Shaping a nanobody against 6-carboxy-5,6,7,8-tetrahydropterin synthase

An arginine stands out on one helix of the target, a positive charge sharing that surface with glutamates and small alanines, with strands and loops nearby. The target is 6-carboxy-5,6,7,8-tetrahydropterin synthase from a Deltaproteobacteria bacterium, possibly just one domain of it, and the binder is a nanobody of 114 residues. All structures and binding changes here are computed rather than measured, and reflect how a prediction rates each variant's interface.

Target sequence: MPVSNEQGGKKVVKGWGVRVCLEFSAAHHIRGYDGDCSRPHGHNFKLEVEATVPTLNKIGIALDFKDLKKMTKALIDRFDHQDLNTVAPFTDINPTAETLAQYFFEELERQVAANTATANMTLKRISVWENERSAATYGQV

Starting nanobody: QVQLVESGGGLVQAGGSLRLSCAASGSISGANALGWYRQAPGKQRELVAAIFGDGGTMYADSVKGRFTLSRDNAKNTVYLQMNSLKPEDTAVYYCNVRIRGPYWGQGTQVTVSS

Structure prediction before any mutation:
């Protein structure tokens, strides 16, 4: 159950945030772009997944990181060591950091809904880093 | 925060229909997911149906073709139309809205007699 302060007219809800990061390596290109990104090139992408959890279990754990990592890894394994432009849905959609972030968020939401182990969490955001300096984020910003 | 109130449960003969409603105290238009779960005695809670932020839906295999999830954002209400009910559908049905954290209703009992 989430903990809330019921004093006054505005409520402050506190809870725990959890984050996992996984990496995959892939090639891509951006169709219709006028410049170097229209040619195939590769990145070591970092996928950063953040969730909120309102309560701890009896031993003080918000969420077992292993569960979130396993769900996330199942999604990224389809793309690891692939040319993203050849893997659905990116056969039809340009595989940008933005579209990847949205795709992973929406797919992970489905796994969260179906899995009893994640009943106590809400997915907050996904960030896709193309390198150490550049990322796109989808979800709560 | 969002409060959820389920209604529409009850006793029904096998083959019959029920429509569950879930009224939310606030806007549901920005939710990550909206839907219904159920829990039969001695079993774990399971997903029945969900609508996601992208508009996609998911249904448990056991209810596909028989149950329909819908929403009315103007009324902040989520509906579950349950047709061709079977005794196996007997459970407490819980509304769930995921917007910044999971919000659960109190549950509404559905009992299906043979």
């Amino acid at each position: 159950m989430p903990v809330s302060n019921e004093q006054g007219g505005k409520k402050v809800v506190k809870g725990w945030g959890v984050r996992v990061c996984l990496e995959f390596s892939a090639a891509h290109h951006i169709r219709g772009y006028d410049g170097d990104c229209s040619r195939p090139h590769g990145h070591n992408f970092k996928l950063e997944v953040e969730a909120t959890v309102p309560t701890l279990n009896k031993i003080g754990i918000a969420l077992d990181f292993k569960d979130l990592k396993k769900m996330t890894k199942a999604l990224i394994d389809r793309f690891d060591h692939q040319d993203l432009n050849t893997v659905a849905p990116f056969t039809d959609i340009n595989p940008t950091a933005e579209t990847l972030a949205q795709y992973f968020f929406e797919e992970l939401e489905r796994q969260v809904a179906a899995n009893t182990a994640t009943a106590n969490m809400t997915l907050k955001r996904i960030s896709v880093w193309e390198n150490e300096r550049s990322a796109a984020t989808y979800g709560q910003v | 925060q969002v409060q959820l109130v389920e209604s529409g449960g009850g006793l029904v003969q096998a083959g019959g229909s029920l429509r569950l409603s879930c009224a939310a105290s606030g806007s549901i238009s920005g939710a990550n997911a909206l839907g219904w779960y159920r829990q039969a005695p001695g079993k774990q809670r399971e997903l029945v149906a969900a609508i996601f932020g992208d508009g996609g839906t998911m249904y448990a295999d056991s209810v596909k073709g028989r149950f329909t999830l819908s929403r009315d954002n103007a009324k902040n209400t989520v509906y579950l139309q349950m047709n061709s009910l079977k005794p196996e559908d007997t459970a407490v049905y819980y509304c769930n809205v995921r917007i910044r954290g999971p919000y659960w209703g109190q549950g509404t009992q559905v009992t299906v007699s043979s």

Residues are numbered sequentially along each chain, not by an antibody scheme. Each step alters the working design, the best so far, and is compared with it.

What does R98G do in the nanobody's CDR3 loop?

Result: It is predicted to impair binding severely. R98 forms a hydrogen bond to the backbone of target M121, and glycine has no side chain to offer in its place. The variant cannot be placed on the target with confidence, and R98 stays.

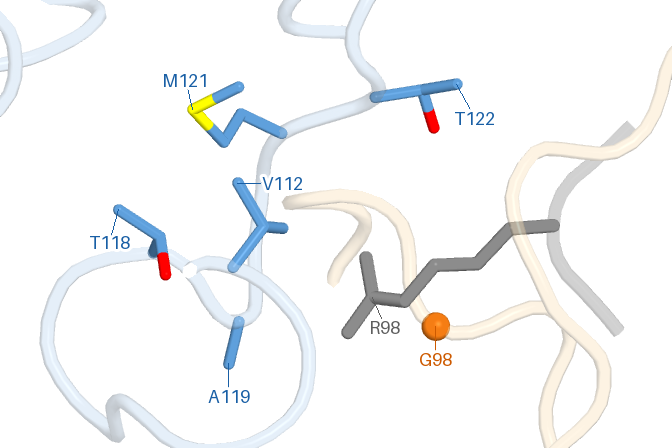
R98G laid onto the earlier pose near target A119, M121 and T122, with the old side chain gray, the new one orange and target residues blue. Dashes in these pictures mark polar contacts in a single prediction; the text follows the consensus of the predictions, so the two can differ.

How does R98T, a small polar residue at the same position, fare?

Result: The calculation strongly disfavors it, and no reliable complex emerges. Threonine can donate a hydrogen bond, but it is probably too short to reach the backbone of target M121 as arginine does. The change is dropped.

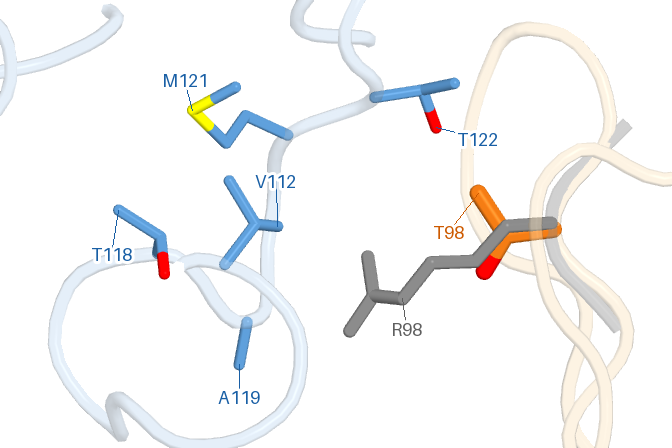
R98T laid onto the earlier pose, near target V112, M121 and T122.

What follows from N32E in CDR1?

Result: Predicted binding is greatly impaired. N32 rests against target E109 and hydrogen-bonds both to it and to the backbone of target L123, whereas the variant finds no dependable pose. Glutamate lacks asparagine's donor group and would bring a negative charge close to E109, either of which could explain the loss. N32 remains.

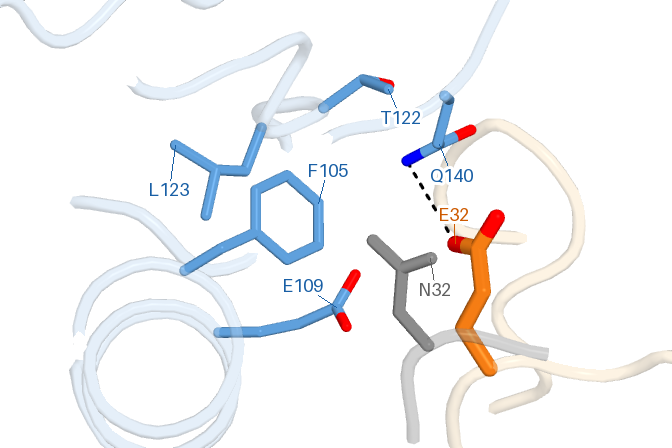
N32E with target F105, E109 and L123.

What happens with P102A in CDR3?

Result: This change is predicted to improve binding. Proline lies against target N120 and M121, while alanine makes a backbone hydrogen bond to target T122. Unlike proline, alanine has a backbone NH and leaves the chain freer to adjust, which may allow that bond. Although the backbone bond from nanobody R100 to target T52 disappears in this model, P102A enters the working design.

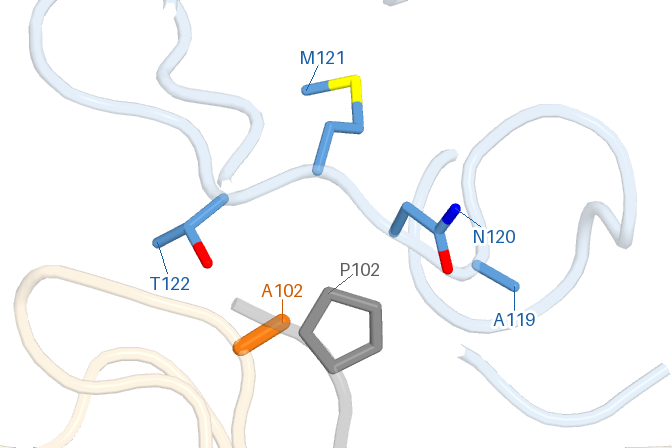
P102A beside target N120, M121 and T122.

With that alanine in place, what does R98N do?

Result: It is heavily disfavored by the calculation. Arginine's bond to the backbone of target M121 gives way to a complex too uncertain to interpret. Glycine, threonine and asparagine are all shorter and uncharged, so the position seems to need arginine's reach, its charge, or both. R98 is retained.

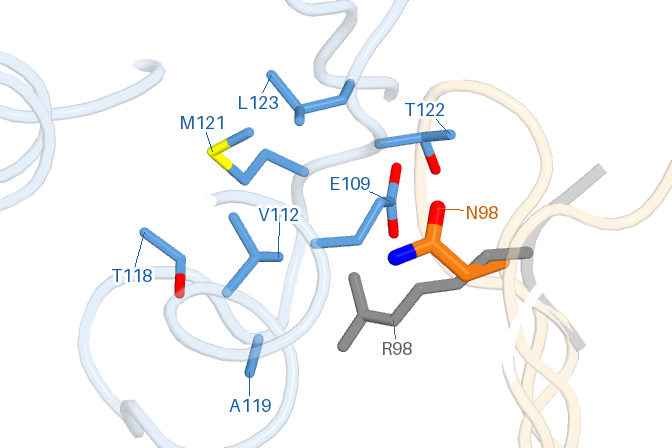
R98N laid onto the earlier pose, near target A119, M121 and T122.

What is the effect of G101L in CDR3?

Result: The calculation favors it. Glycine offers a backbone hydrogen bond to target T122; leucine instead settles against target V13 and P54, a nonpolar patch that plausibly rewards a hydrophobic side chain. The nanobody framework also gains contacts: Q44 touches target T116, the backbone of R45 bonds to that same threonine, and L47 meets target A114. G101L is carried forward.

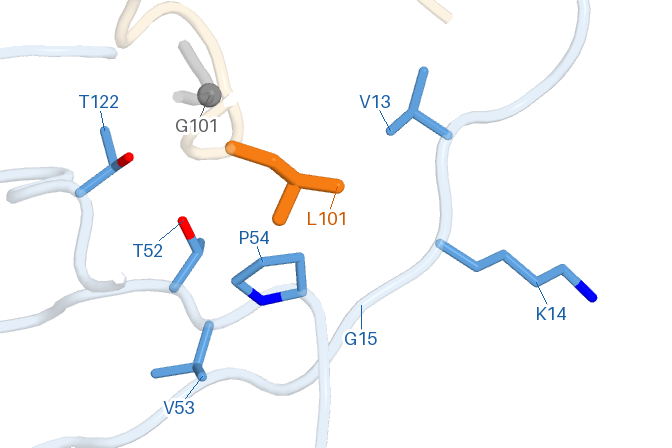
G101L among target V13, T52, V53 and P54.

How does the pair D54Y+R100E, in CDR2 and CDR3, fare?

Result: Together they are predicted to improve binding. Nanobody D54 forms a salt bridge with target R110 but sits close to the like charge of target E106. Tyrosine stays against E106 without that repulsion and hydrogen-bonds to R110. Nanobody E100 keeps the backbone bond to target T52, which R100 shows again in the working design, and adds contact with target V13.

Elsewhere, the backbone of nanobody T57 bonds to target R110, and L101 spreads onto target T52 and V53. Both changes are kept, and this step cannot divide the credit between them.

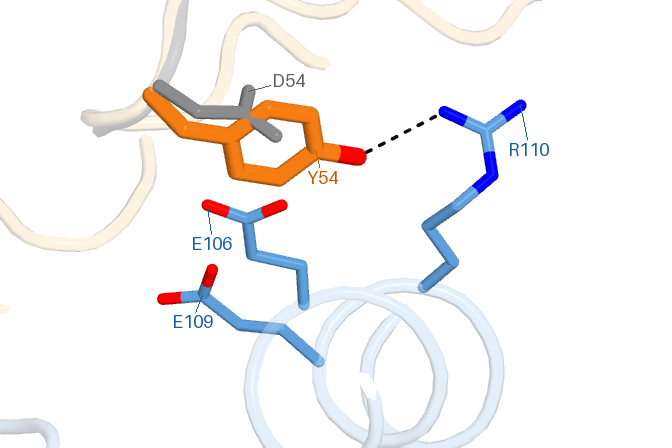
D54Y with target E106, E109 and R110.

What comes of Y54F, which removes the tyrosine's hydroxyl?

Result: Predicted binding is essentially unchanged. Phenylalanine gives up the hydrogen bond to target R110 and lies across target E106, E109 and R110. Nanobody T57 loses its backbone bond to R110, while L101 gains one to target T122. The hydroxyl appears dispensable, perhaps because ring contact compensates, but with no gain Y54 stays.

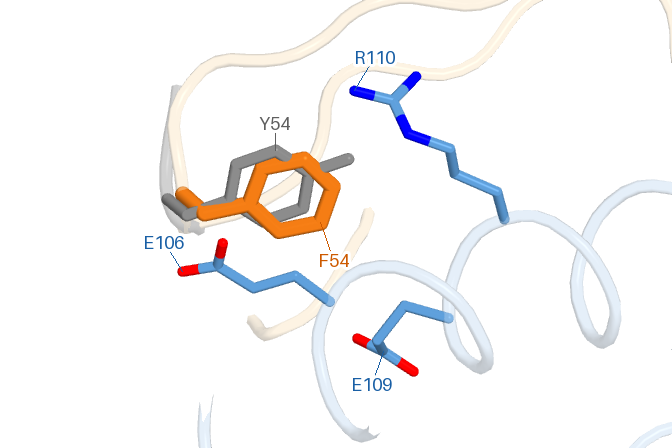
Y54F with target E106, E109 and R110.

What does A102M do in CDR3?

Result: The calculation disfavors it by a wide margin. A102 now nestles against target N120 while bonding through its backbone to target T122, and with methionine no trustworthy arrangement is found. Since proline and alanine both give a bound model, the longer side chain probably lacks room. The working design keeps A102.

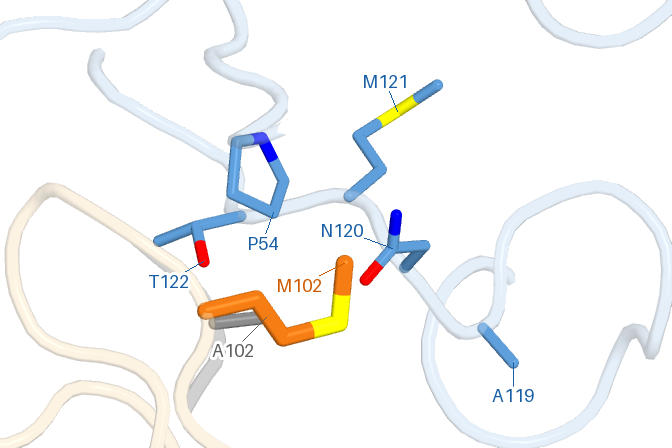
A102M laid onto the earlier pose, near target N120, M121 and T122.

How does G53S in CDR2 turn out?

Result: It is neither favored nor disfavored. The glycine has no lasting contact with the target, and serine only grazes target E109. Nanobody R98 picks up contact with target A113, to no evident benefit, so the change is left out.

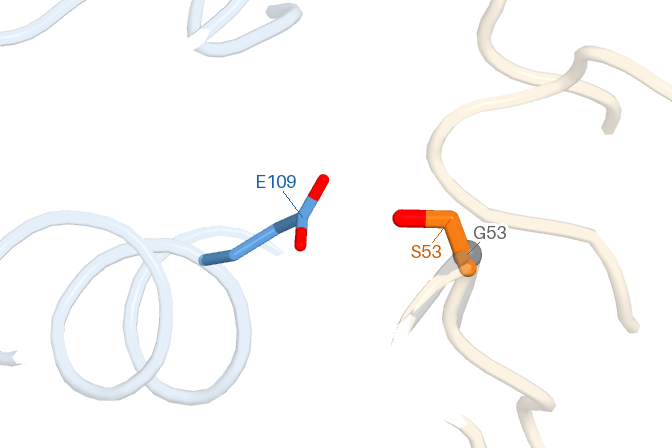
G53S near target E109.

What follows from F52M, also in CDR2?

Result: Binding is predicted to stay about level. Nanobody F52 covers target E109, R110 and A113, whereas methionine reaches only E109. Nanobody L47 also loses target A113, and T57 its backbone bond to R110. In exchange, N32 regains its earlier contact and hydrogen bond with E109, and Y54 bonds to the backbone of target E106. These shifts may cancel out, and F52 remains.

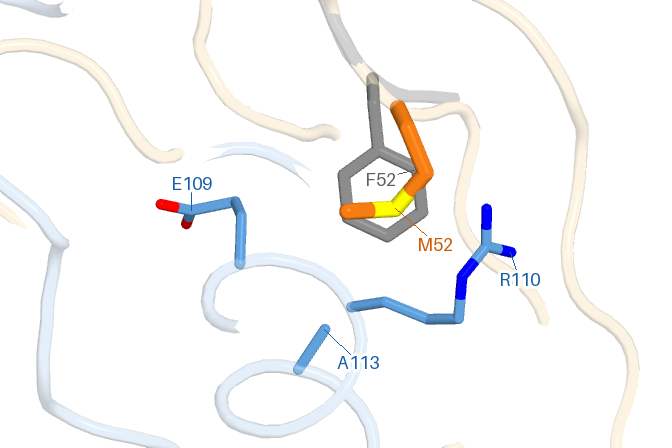
F52M with target E109, R110 and A113.

What is the effect of L34A+Y54D, in CDR1 and CDR2?

Result: The calculation rates the pair about the same as the working design. Neither leucine nor alanine at nanobody position 34 steadily touches the target. Aspartate trades tyrosine's hydrogen bond to target R110 for the salt bridge, again near the like charge of E106. Nanobody T57 loses its bond to R110, and L101 leaves target V53 but gains a backbone bond to target T122.

Tolerating aspartate here hints that R100E mattered in the earlier pair, though the accompanying L34A prevents a clean test. Neither change is adopted.

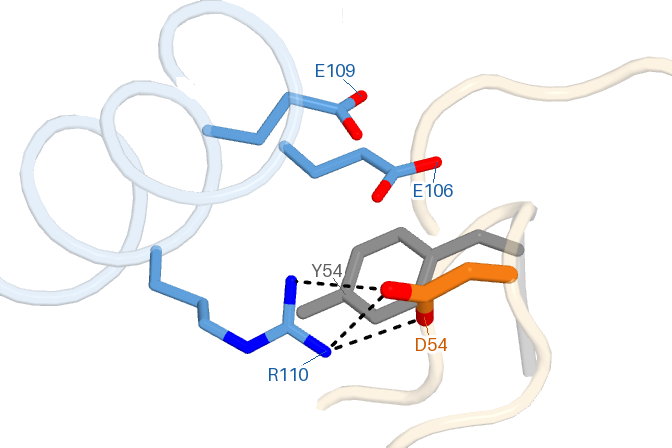
Y54D with target E106, E109 and R110.

What happens with M58K in CDR2?

Result: It is predicted to impair binding. Methionine leans on target R110 and A114, and lysine holds only A114; nanobody L101 also slips off target V53. A neutral side chain can lie along an arginine, whereas a positive one is likely pushed away. M58 is retained.

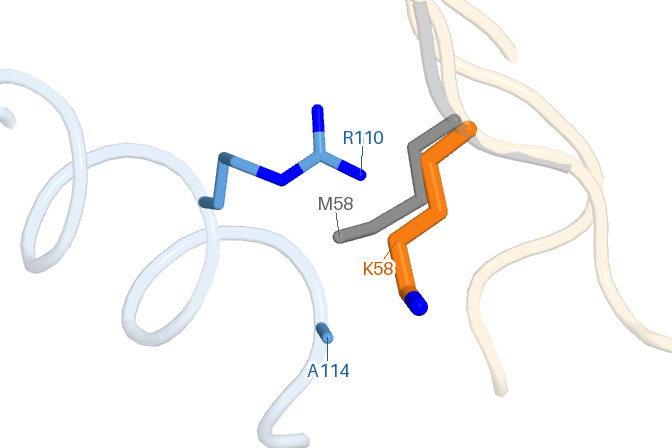
M58K with target R110 and A114.

How does T57K, one position earlier, fare?

Result: The calculation shows no real difference. The threonine's backbone hydrogen bond to target R110 vanishes, and lysine makes no persistent contact. That bond also disappears in other steps without a net predicted cost, so it seems to contribute little. T57 stays.

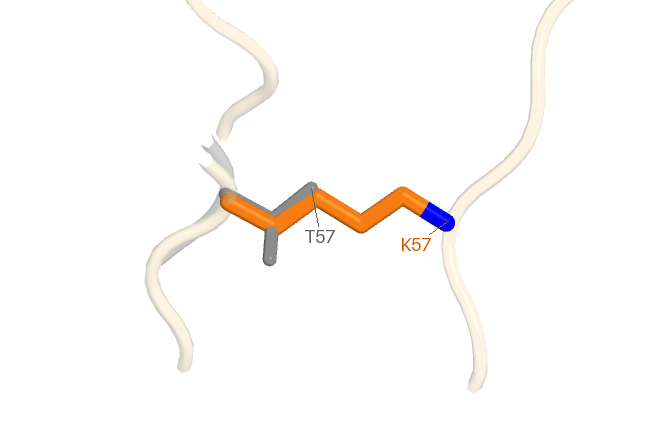
T57K, with no target residue close enough to be drawn.

What does G30L do in CDR1?

Result: It leaves predicted binding much as it is. Neither glycine nor leucine keeps in touch with the target, so the added hydrophobic surface apparently has nothing to settle on. The change is not taken up.

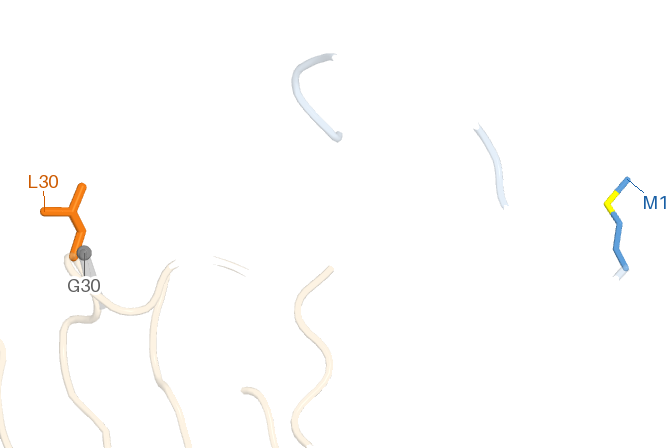
G30L with target M1.

The best design overall carries D54Y+R100E+G101L+P102A. It is predicted to bind far better than the starting nanobody, and its interface is modelled with confidence.

Final nanobody: QVQLVESGGGLVQAGGSLRLSCAASGSISGANALGWYRQAPGKQRELVAAIFGYGGTMYADSVKGRFTLSRDNAKNTVYLQMNSLKPEDTAVYYCNVRIELAYWGQGTQVTVSS

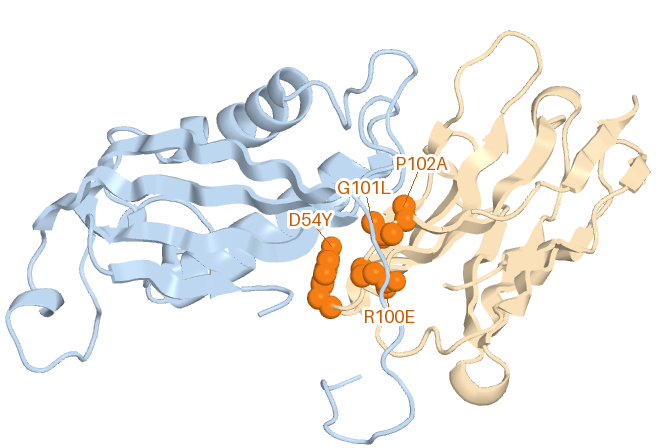
The whole final complex, with the target pale blue, the nanobody pale orange and the side chains that differ from the start as orange spheres.

What does this target want from a binder?

The predictions favor a CDR3 that combines hydrogen bonds to the target's backbone with a close nonpolar fit. They favor arginine at nanobody position 98, which in the final model reaches the backbone of target A119 and M121. Position 101 suits a hydrophobic leucine against target V13, T52, V53 and P54, and position 102 a small alanine whose backbone can bond to target T122. E100, beside target V13, belongs to the favored combination but is never tested alone.

Around the helix, the predictions favor a neutral methionine at nanobody position 58, on target R110 and A114, and asparagine at 32, which bonds to the backbone of target L123. Nanobody positions 52 and 54 also touch the helix but are more forgiving: phenylalanine or methionine serves at 52, and tyrosine, phenylalanine or apparently aspartate at 54. Framework residues Y37, Q44, R45, L47 and W104 extend the modelled interface, though none is varied.

The predictions argue against short, uncharged replacements for R98, a long side chain at 102, a negative charge at 32 near target E109, and a positive charge at 58 beside target R110.